# An antibody Fv against a clostridial DUF3795 protein

The target is a DUF3795 domain-containing protein from Clostridium, possibly just one domain of it. The site is a lysine-rich surface formed by helices and their neighbouring loops.

Target sequence: MGVAFKDVNFNELVNKLAPCCLEDEVCSTCTKEKCLIGYGKECIKGCLKNKVTYVENGYGNIPITDTKLYDKDYVITAIADILKRCKSCQENHYDNCIINVLRNCYEISLFGEGQEYQGSTFMYLNGLKSINEEMADKIFAKYSEK

Starting Fv: VH: QVQLQQSGAELVKPGASVKLSCKASGYTSTYEYTYWVKQRPGQGLEWIGEIDPETGNTNFNEKFKSKATLTVDKSSSTAYMQLSSLTSEDSAVYYCTRNGAFEYWGQGTLVTVSA VL: DIQMTQSPASLSVSVGETVTITCRASENINNDLAWYQQKQGKSPQLLVYAADFLEDGVPSRFSGSGSGTQYSLKINSLQSEDFGSYYCQHYSDSSTTFGGGTKLEIK

Computed backbone of the complex, before any changes:
Amino acid sequence: MGVAFKDVNFNELVNKLAPCCLEDEVCSTCTKEKCLIGYGKECIKGCLKNKVTYVENGYGNIPITDTKLYDKDYVITAIADILKRCKSCQENHYDNCIINVLRNCYEISLFGEGQEYQGSTFMYLNGLKSINEEMADKIFAKYSEK
Amino acid sequence: QVQLQQSGAELVKPGASVKLSCKASGYTSTYEYTYWVKQRPGQGLEWIGEIDPETGNTNFNEKFKSKATLTVDKSSSTAYMQLSSLTSEDSAVYYCTRNGAFEYWGQGTLVTVSA
Amino acid sequence: DIQMTQSPASLSVSVGETVTITCRASENINNDLAWYQQKQGKSPQLLVYAADFLEDGVPSRFSGSGSGTQYSLKINSLQSEDFGSYYCQHYSDSSTTFGGGTKLEIK
Repeated sequence: MGVAFKDVNFNELVNKLAPCCLEDEVCSTCTKEKCLIGYGKECIKGCLKNKVTYVENGYGNIPITDTKLYDKDYVITAIADILKRCKSCQENHYDNCIINVLRNCYEISLFGEGQEYQGSTFMYLNGLKSINEEMADKIFAKYSEK
Repeated sequence: QVQLQQSGAELVKPGASVKLSCKASGYTSTYEYTYWVKQRPGQGLEWIGEIDPETGNTNFNEKFKSKATLTVDKSSSTAYMQLSSLTSEDSAVYYCTRNGAFEYWGQGTLVTVSA
Repeated sequence: DIQMTQSPASLSVSVGETVTITCRASENINNDLAWYQQKQGKSPQLLVYAADFLEDGVPSRFSGSGSGTQYSLKINSLQSEDFGSYYCQHYSDSSTTFGGGTKLEIK
């Protein structure tokens, strides 16, 4: 199970996720099956309605075929926020943890695939540098802001 | 999209029993309990109880513990509520719902208890 | 059991006005509170969950707020389709309780 429901700040998760959503002109008939951000929204709603921090088959249902071009600055900000908040979740990074599901959605939108996180922000960012140094530096810069 | 289809209206005599059904179709989570809610004509909503589809375990509003019996048939995705020893106070619309915050509602089943 | 006190019991207002409905819980419910709209002859429909999260498809003129034991539903710029009954509900523990309801009538 991992992180207690009260320890997850769902309002902040939504505040960072919502700006990533493309406008109605791009997504007038958006479905969660084909939208990384829409899927993230539905996962958060399910967690809130059922008072849980995990998502049934959450990792397996990520719409990895979403090829839409999201605003990189908003997504970078969202990943950085997750890294700041993830300290209490180090022992509980499950595929189905809401934090892990959201981070993977953001990673797919930026890198085309999910990334390893083993409980260390330092190791995570070093791993990202070997894949895309520019993006890793931008995430680190956002993470380092007060 | 989840849909909850409830059984048809019932006209019954005092002292009798009635069994209501609620069939779920569409996507459902294994963690979704079925809840039952009562509404008398012109009155508010009352929670009756809930049932865990995995274990069959129930939890009831104390007011309804001796009135209602909840069961589930997992193979047909159908939940049941039996109301016993019916009186005029049991005349109401009965709803089934899903999720912790009741996102999905059945259309309701009218039960009329009349001599 | 946690008791929910909802007010007002009824309200007669005009289109375009702003309405606030309140619910008070007998103890802290930690934002495990939902709001429902019920139009005459229909099943209730979820408007707000977790105190301040708006259900998909619900117009932005609806909003929920509150914490602890005090919660509110606000309807800005009331529309004719908004009349009906409104209920709050806690789901904080293994039981749940509805508020007594608020009947919203168009003047």

Residues are numbered sequentially along each chain, not by an antibody convention. All structures and effects on binding are computed estimates, and none was measured.

At the start, heavy Ser29, Thr30 and Tyr31 met the target loop carrying Tyr54 and Glu56. The heavy CDR3 and the light chain gathered around target Lys45, Leu48, Lys49 and Lys51. Each design was made from the best so far, the incumbent, and compared with it.

## 1. Light Ala50Pro

This mutant was predicted to bind far less avidly than the starting Fv. Light Ala50 had rested against target Leu48, and with proline no reliable pose emerged. Proline lacks an amide hydrogen and restricts the backbone, so it may have distorted the beginning of CDR-L2.

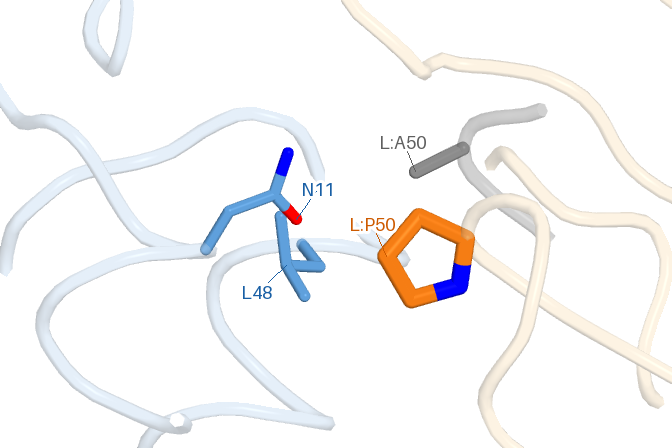
Light Ala50Pro near target Asn11 and Leu48, with the old side chain gray, the new one orange and target residues blue. Here and below, any dashes link polar atoms that lie close in one sampled model; the text counts only contacts that most of the models share.

## 2. Heavy Gly100Ala

With this swap applied, predicted binding went up. The glycine had only grazed target Lys49 and Asn50, whereas the alanine's backbone hydrogen-bonded to the Lys49 backbone and to Asn50. Since these bonds came from the main chain, the methyl group probably helped by steadying CDR-H3 in a suitable conformation. This design became the incumbent.

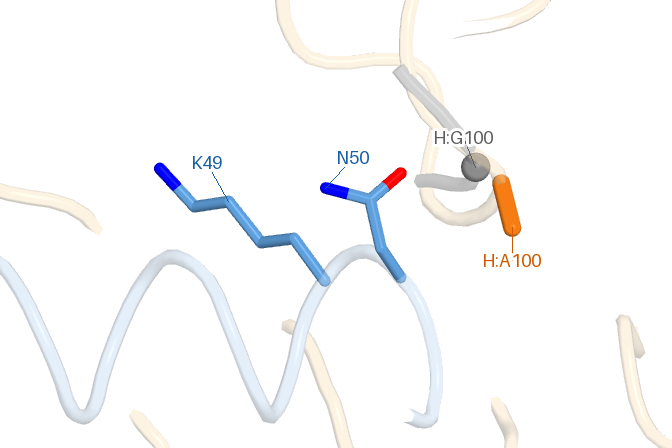
Heavy Gly100Ala beside target Lys49 and Asn50.

## 3. Heavy Asn99Gly and Glu103Pro, light Asp93His

Predicted affinity for this variant went down. Heavy Gly99 gave up the asparagine's hydrogen bond and packing with target Asn50. Heavy Pro103 still lay against target Lys49 but could not replace the glutamate's salt bridge. Light position 93 stayed peripheral, while light Phe53 lost contact with target Phe10. Either heavy-chain swap could explain the decline, and the incumbent stood.

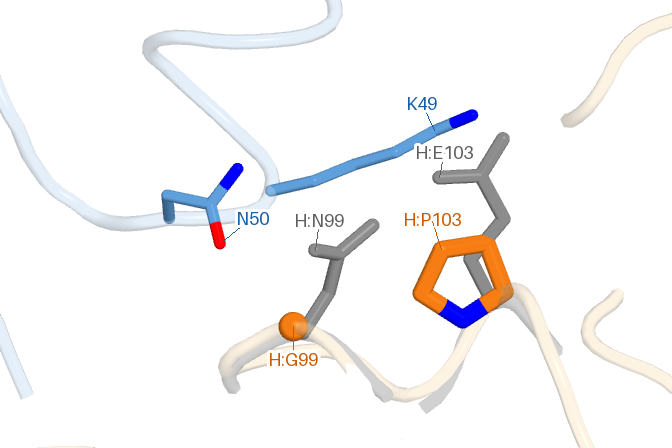
Heavy Asn99Gly and Glu103Pro with target Lys49 and Asn50.

## 4. Light Glu55Ala

This swap made for a far worse binder in the prediction, with no dependable pose. Light Glu55 had formed a salt bridge with target Lys49, as had heavy Glu103. The heavy-chain glutamate apparently could not hold that lysine well enough alone.

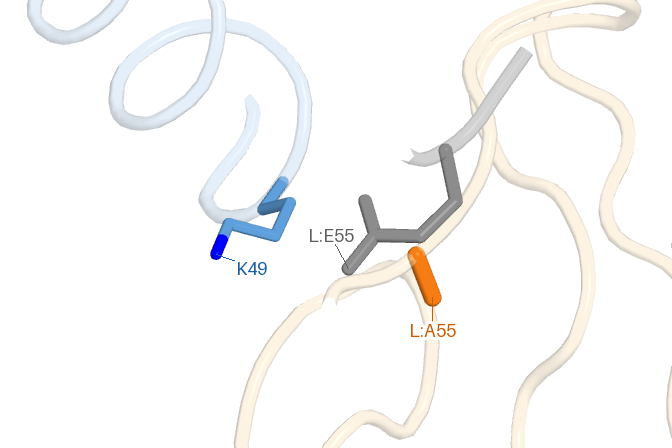
Light Glu55Ala next to target Lys49.

## 5. Light Tyr49Met and Asp93Trp

With these swaps, the modelled complex seemed far more loosely bound, and its pose was uncertain. Light Tyr49, a framework residue, had spread its ring across target Lys45, Leu48 and Lys49, a flat surface that flexible methionine would struggle to supply. Light Asp93 had only brushed target Lys51. I suspect the lost tyrosine, although the bulky tryptophan may have contributed.

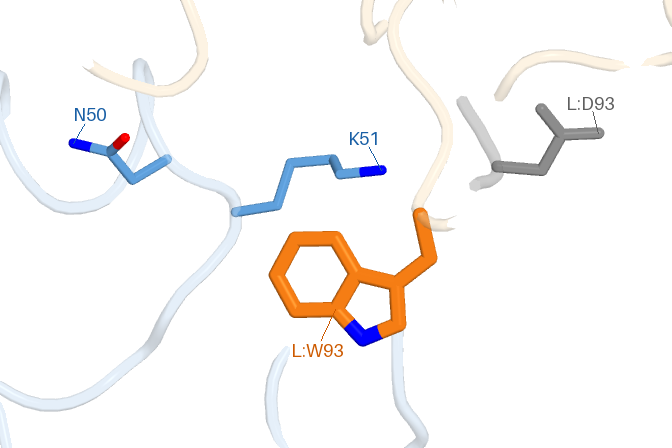
Light Asp93Trp near target Asn50 and Lys51, with the variant laid onto the earlier design's pose.

## 6. Heavy Tyr31Lys and Ala101Tyr

This variant's predicted engagement with the target faded sharply, leaving no trustworthy pose. Heavy Tyr31 had leaned on target Tyr54 and Glu56, and heavy Ala101 had sat against target Lys49, bonded backbone to backbone. A tyrosine might not fit such close quarters, while lysine at heavy 31 removed an aromatic contact. The two effects could not be separated.

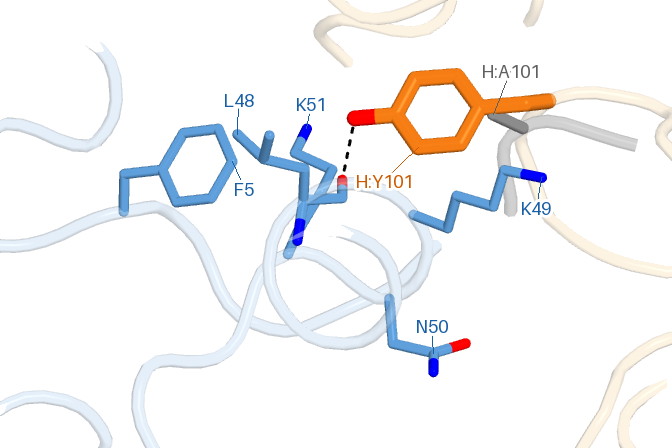
Heavy Ala101Tyr among target Phe5, Leu48, Lys49, Asn50 and Lys51.

## 7. Light Glu55Ser

The serine mutant was expected to bind much less avidly than the incumbent. As with alanine, no convincing pose was found. Serine is polar but short and uncharged, so the two results together suggest that target Lys49 needs the glutamate's reach, its charge, or both.

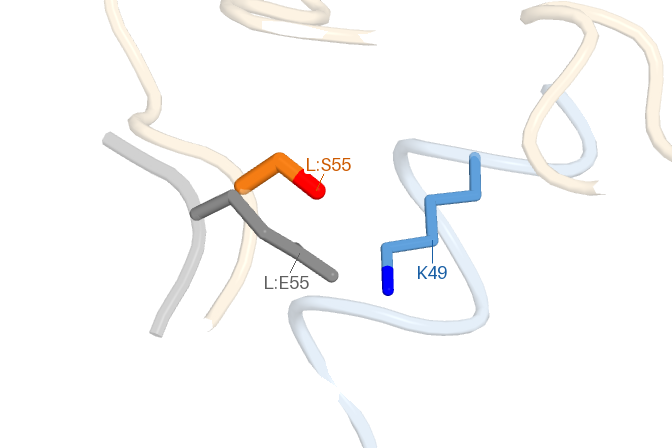
Light Glu55Ser next to target Lys49.

## 8. Heavy Glu103Lys, light Asp93Ser

When these swaps were applied, computed binding went down, and the pose could not be assigned with confidence. Heavy Glu103 had paired with target Lys49, so lysine would turn an attraction into a repulsion. That seems a likelier cause than losing light Asp93's glancing contact with target Lys51.

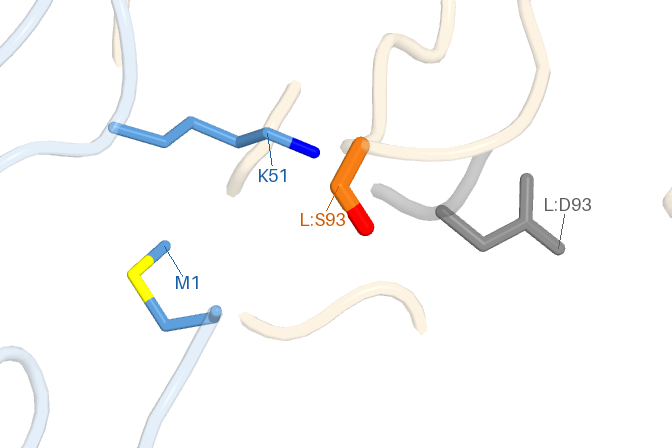
Light Asp93Ser near target Met1 and Lys51, with the variant laid onto the earlier design's pose.

## 9. Heavy Asn99Ile, light Asp32Trp and Ser92Asp

Predicted affinity went up greatly. Heavy Ile99 traded a hydrogen bond to target Asn50 for packing against both Lys49 and Asn50. Light Asp32 had only lain against target Lys51, whereas tryptophan also covered Leu48. Light Asp92 turned a marginal contact with Lys51 into a salt bridge and a hydrogen bond from its own backbone.

Light Phe53 lost touch with target Phe10, but the added hydrophobic burial and charge pairing plausibly outweighed that. No single swap could take the credit, and all three passed into the new incumbent.

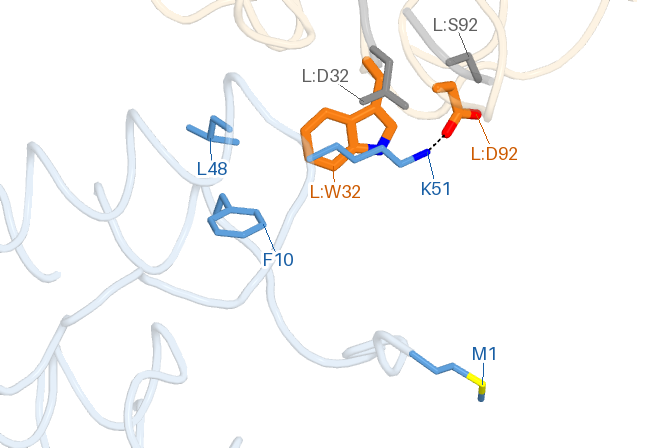
Light Asp32Trp and Ser92Asp with target Met1, Phe10, Leu48 and Lys51.

## 10. Light Trp32Asp and Phe53Ile

This pair made for a far worse predicted binder. The restored aspartate formed a salt bridge with target Lys51 but left Leu48. Light Phe53 had lain on target Asn11, Val14 and Leu48, whereas isoleucine met Lys45 instead. The pose shifted, and light Asp56 lost its salt bridge to Lys45. An ion pair apparently could not compensate for stripping both aromatic rings from Leu48.

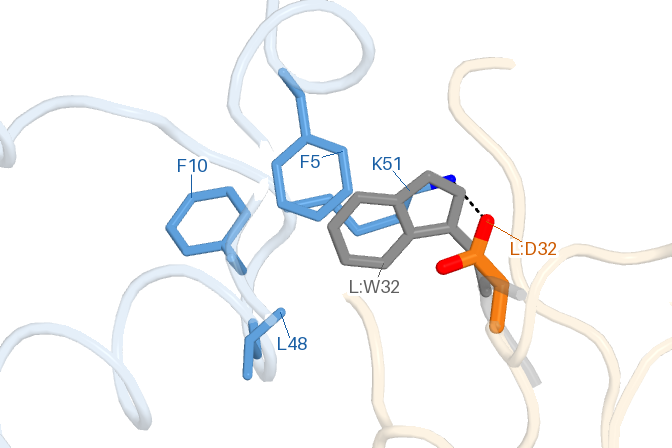
Light Trp32Asp with target Phe5, Phe10, Leu48 and Lys51.

## 11. Heavy Tyr31Trp, light Asp56Glu and Asp92Gln

With these swaps, the modelled complex seemed about as tightly bound as the incumbent. Heavy Trp31 kept the packing on target Tyr54 and Glu56, reached Asn50 and hydrogen-bonded to Glu56. Light Glu56 retained the salt bridge to target Lys32, lost the one to Lys45, and stayed near the like-charged Glu42. Light Gln92 replaced the salt bridge to target Lys51 with a hydrogen bond. Gains and losses may have cancelled, and none of the swaps was kept.

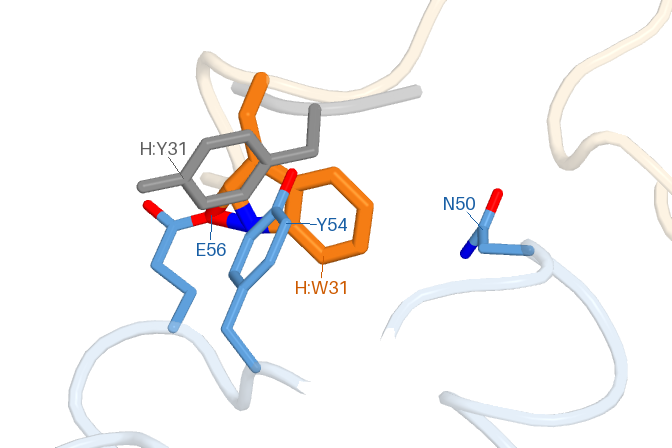
Heavy Tyr31Trp against target Asn50, Tyr54 and Glu56.

## 12. Light Asp52Asn and Asp93Thr

This variant's predicted engagement intensified. Light position 52 skimmed target Asn11 before and after, and light Thr93 only grazed target Asn50 and Lys51. Elsewhere, light Tyr91 gained packing on target Lys49 while light Phe53 lost Val14. The contacts did not clearly explain the gain, though shedding two unpaired carboxylates may have eased desolvation. Both swaps entered the incumbent.

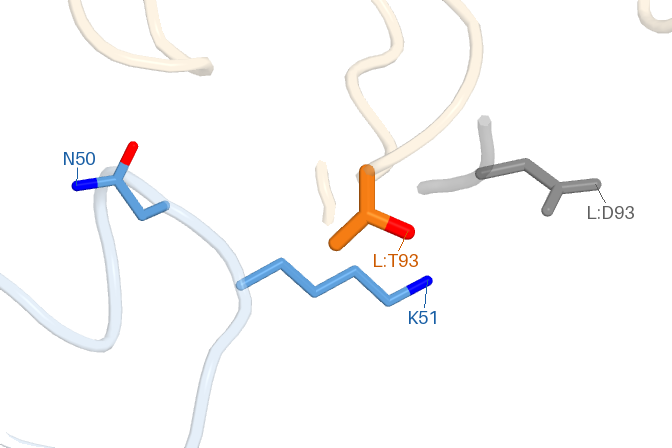
Light Asp93Thr near target Asn50 and Lys51, with the old binder laid onto the new pose.

## 13. Light Asn30Gly

This mutant was expected to bind about as avidly as the incumbent. Both residues made only a fleeting contact with target Val3. Light Asp56 lost its salt bridge to target Lys32 without evident cost, suggesting that this pairing was dispensable. The swap was not retained.

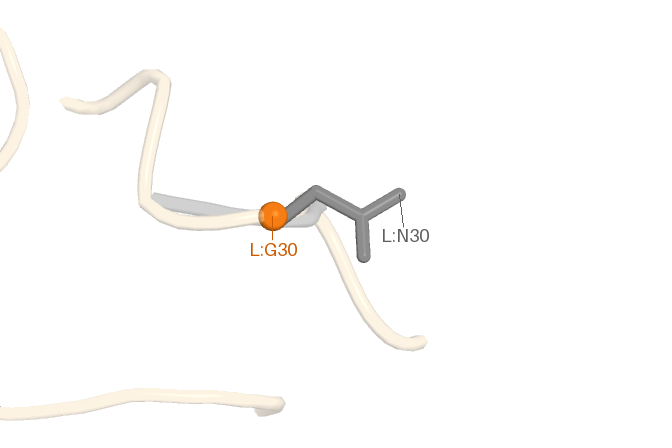
Light Asn30Gly, with no target residue close enough to be drawn.

## 14. Heavy Asn57Asp and Phe102Met

With these swaps applied, predicted binding stayed essentially flat. Neither position held a consistent contact with the target before or after, which probably explains the indifference. The incumbent remained.

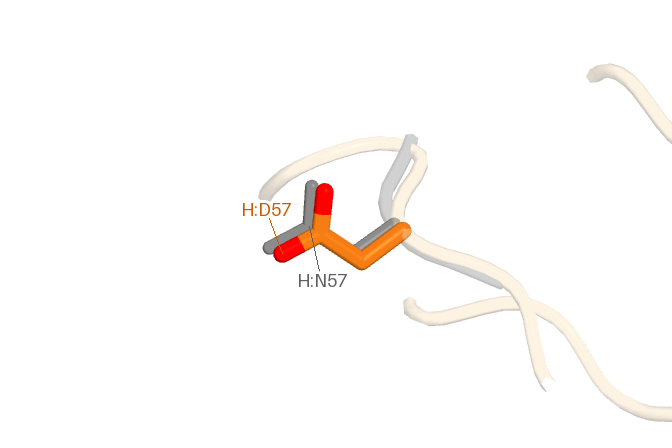
Heavy Asn57Asp, with no target residue close enough to be drawn.

## 15. Light Asn52Gly and Tyr91His

Predicted affinity went down. Light Tyr91 had hydrogen-bonded to the backbone of target Leu48 and packed against Lys49, and the shorter histidine scarcely reached either. Light Gly52 lost a faint contact with target Asn11. Light Tyr49 and Asp56 also let go of target Lys45 and Lys32, respectively. The missing tyrosine is the likelier cause, although glycine may have loosened CDR-L2.

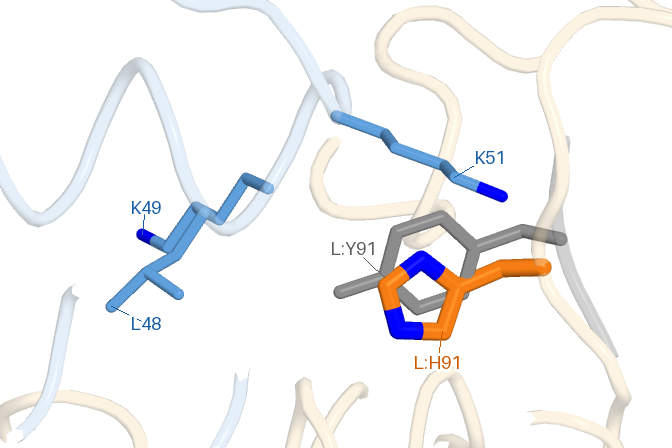
Light Tyr91His with target Leu48, Lys49 and Lys51.

## What this target wants from a binder

Design 12 was the best overall, with a confidently modelled interface and far better predicted binding than the start. It carried heavy Asn99Ile and Gly100Ala, and light Asp32Trp, Asp52Asn, Ser92Asp and Asp93Thr.

Final Fv: VH: QVQLQQSGAELVKPGASVKLSCKASGYTSTYEYTYWVKQRPGQGLEWIGEIDPETGNTNFNEKFKSKATLTVDKSSSTAYMQLSSLTSEDSAVYYCTRIAAFEYWGQGTLVTVSA VL: DIQMTQSPASLSVSVGETVTITCRASENINNWLAWYQQKQGKSPQLLVYAANFLEDGVPSRFSGSGSGTQYSLKINSLQSEDFGSYYCQHYDTSSTTFGGGTKLEIK

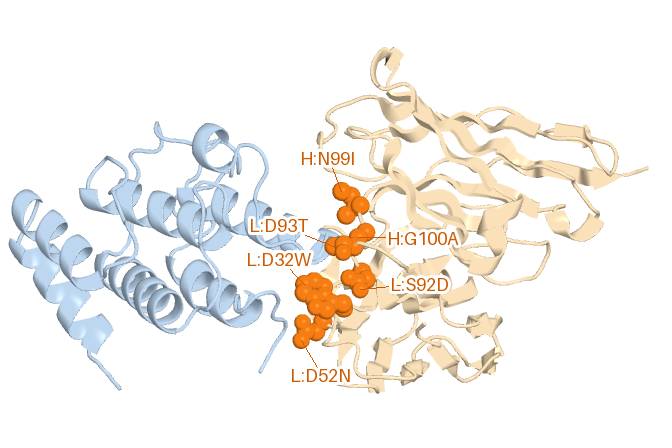
The final complex, with the target pale blue, the binder pale orange and side chains that differ from the start as orange spheres.

The predictions favor an interface centred on target Leu48 and Lys49. Lys49 wants glutamates at light 55 and heavy 103, with tyrosines at light 49 and 91 alongside. Leu48 wants aromatic cover from light Phe53 and Trp32, the latter also reaching target Val3, Phe5 and Phe10 in the final model.

Alanines at heavy 100 and 101 suit the close backbone approach to target Lys49 and Asn50, with heavy Ile99 packing beside them. Target Lys51 accepts an acid, or perhaps an amide, at light 92. Target Tyr54 and Glu56 appear to suit an aromatic at heavy 31, with hydrogen bonds to Glu56 from heavy Ser29 and Thr30.

The predictions argue against removing or reversing the charges around target Lys49, shrinking the light-chain aromatics, or putting proline at light 50. More tentatively, they discourage bulk at heavy 101 and unpaired acids at the rim.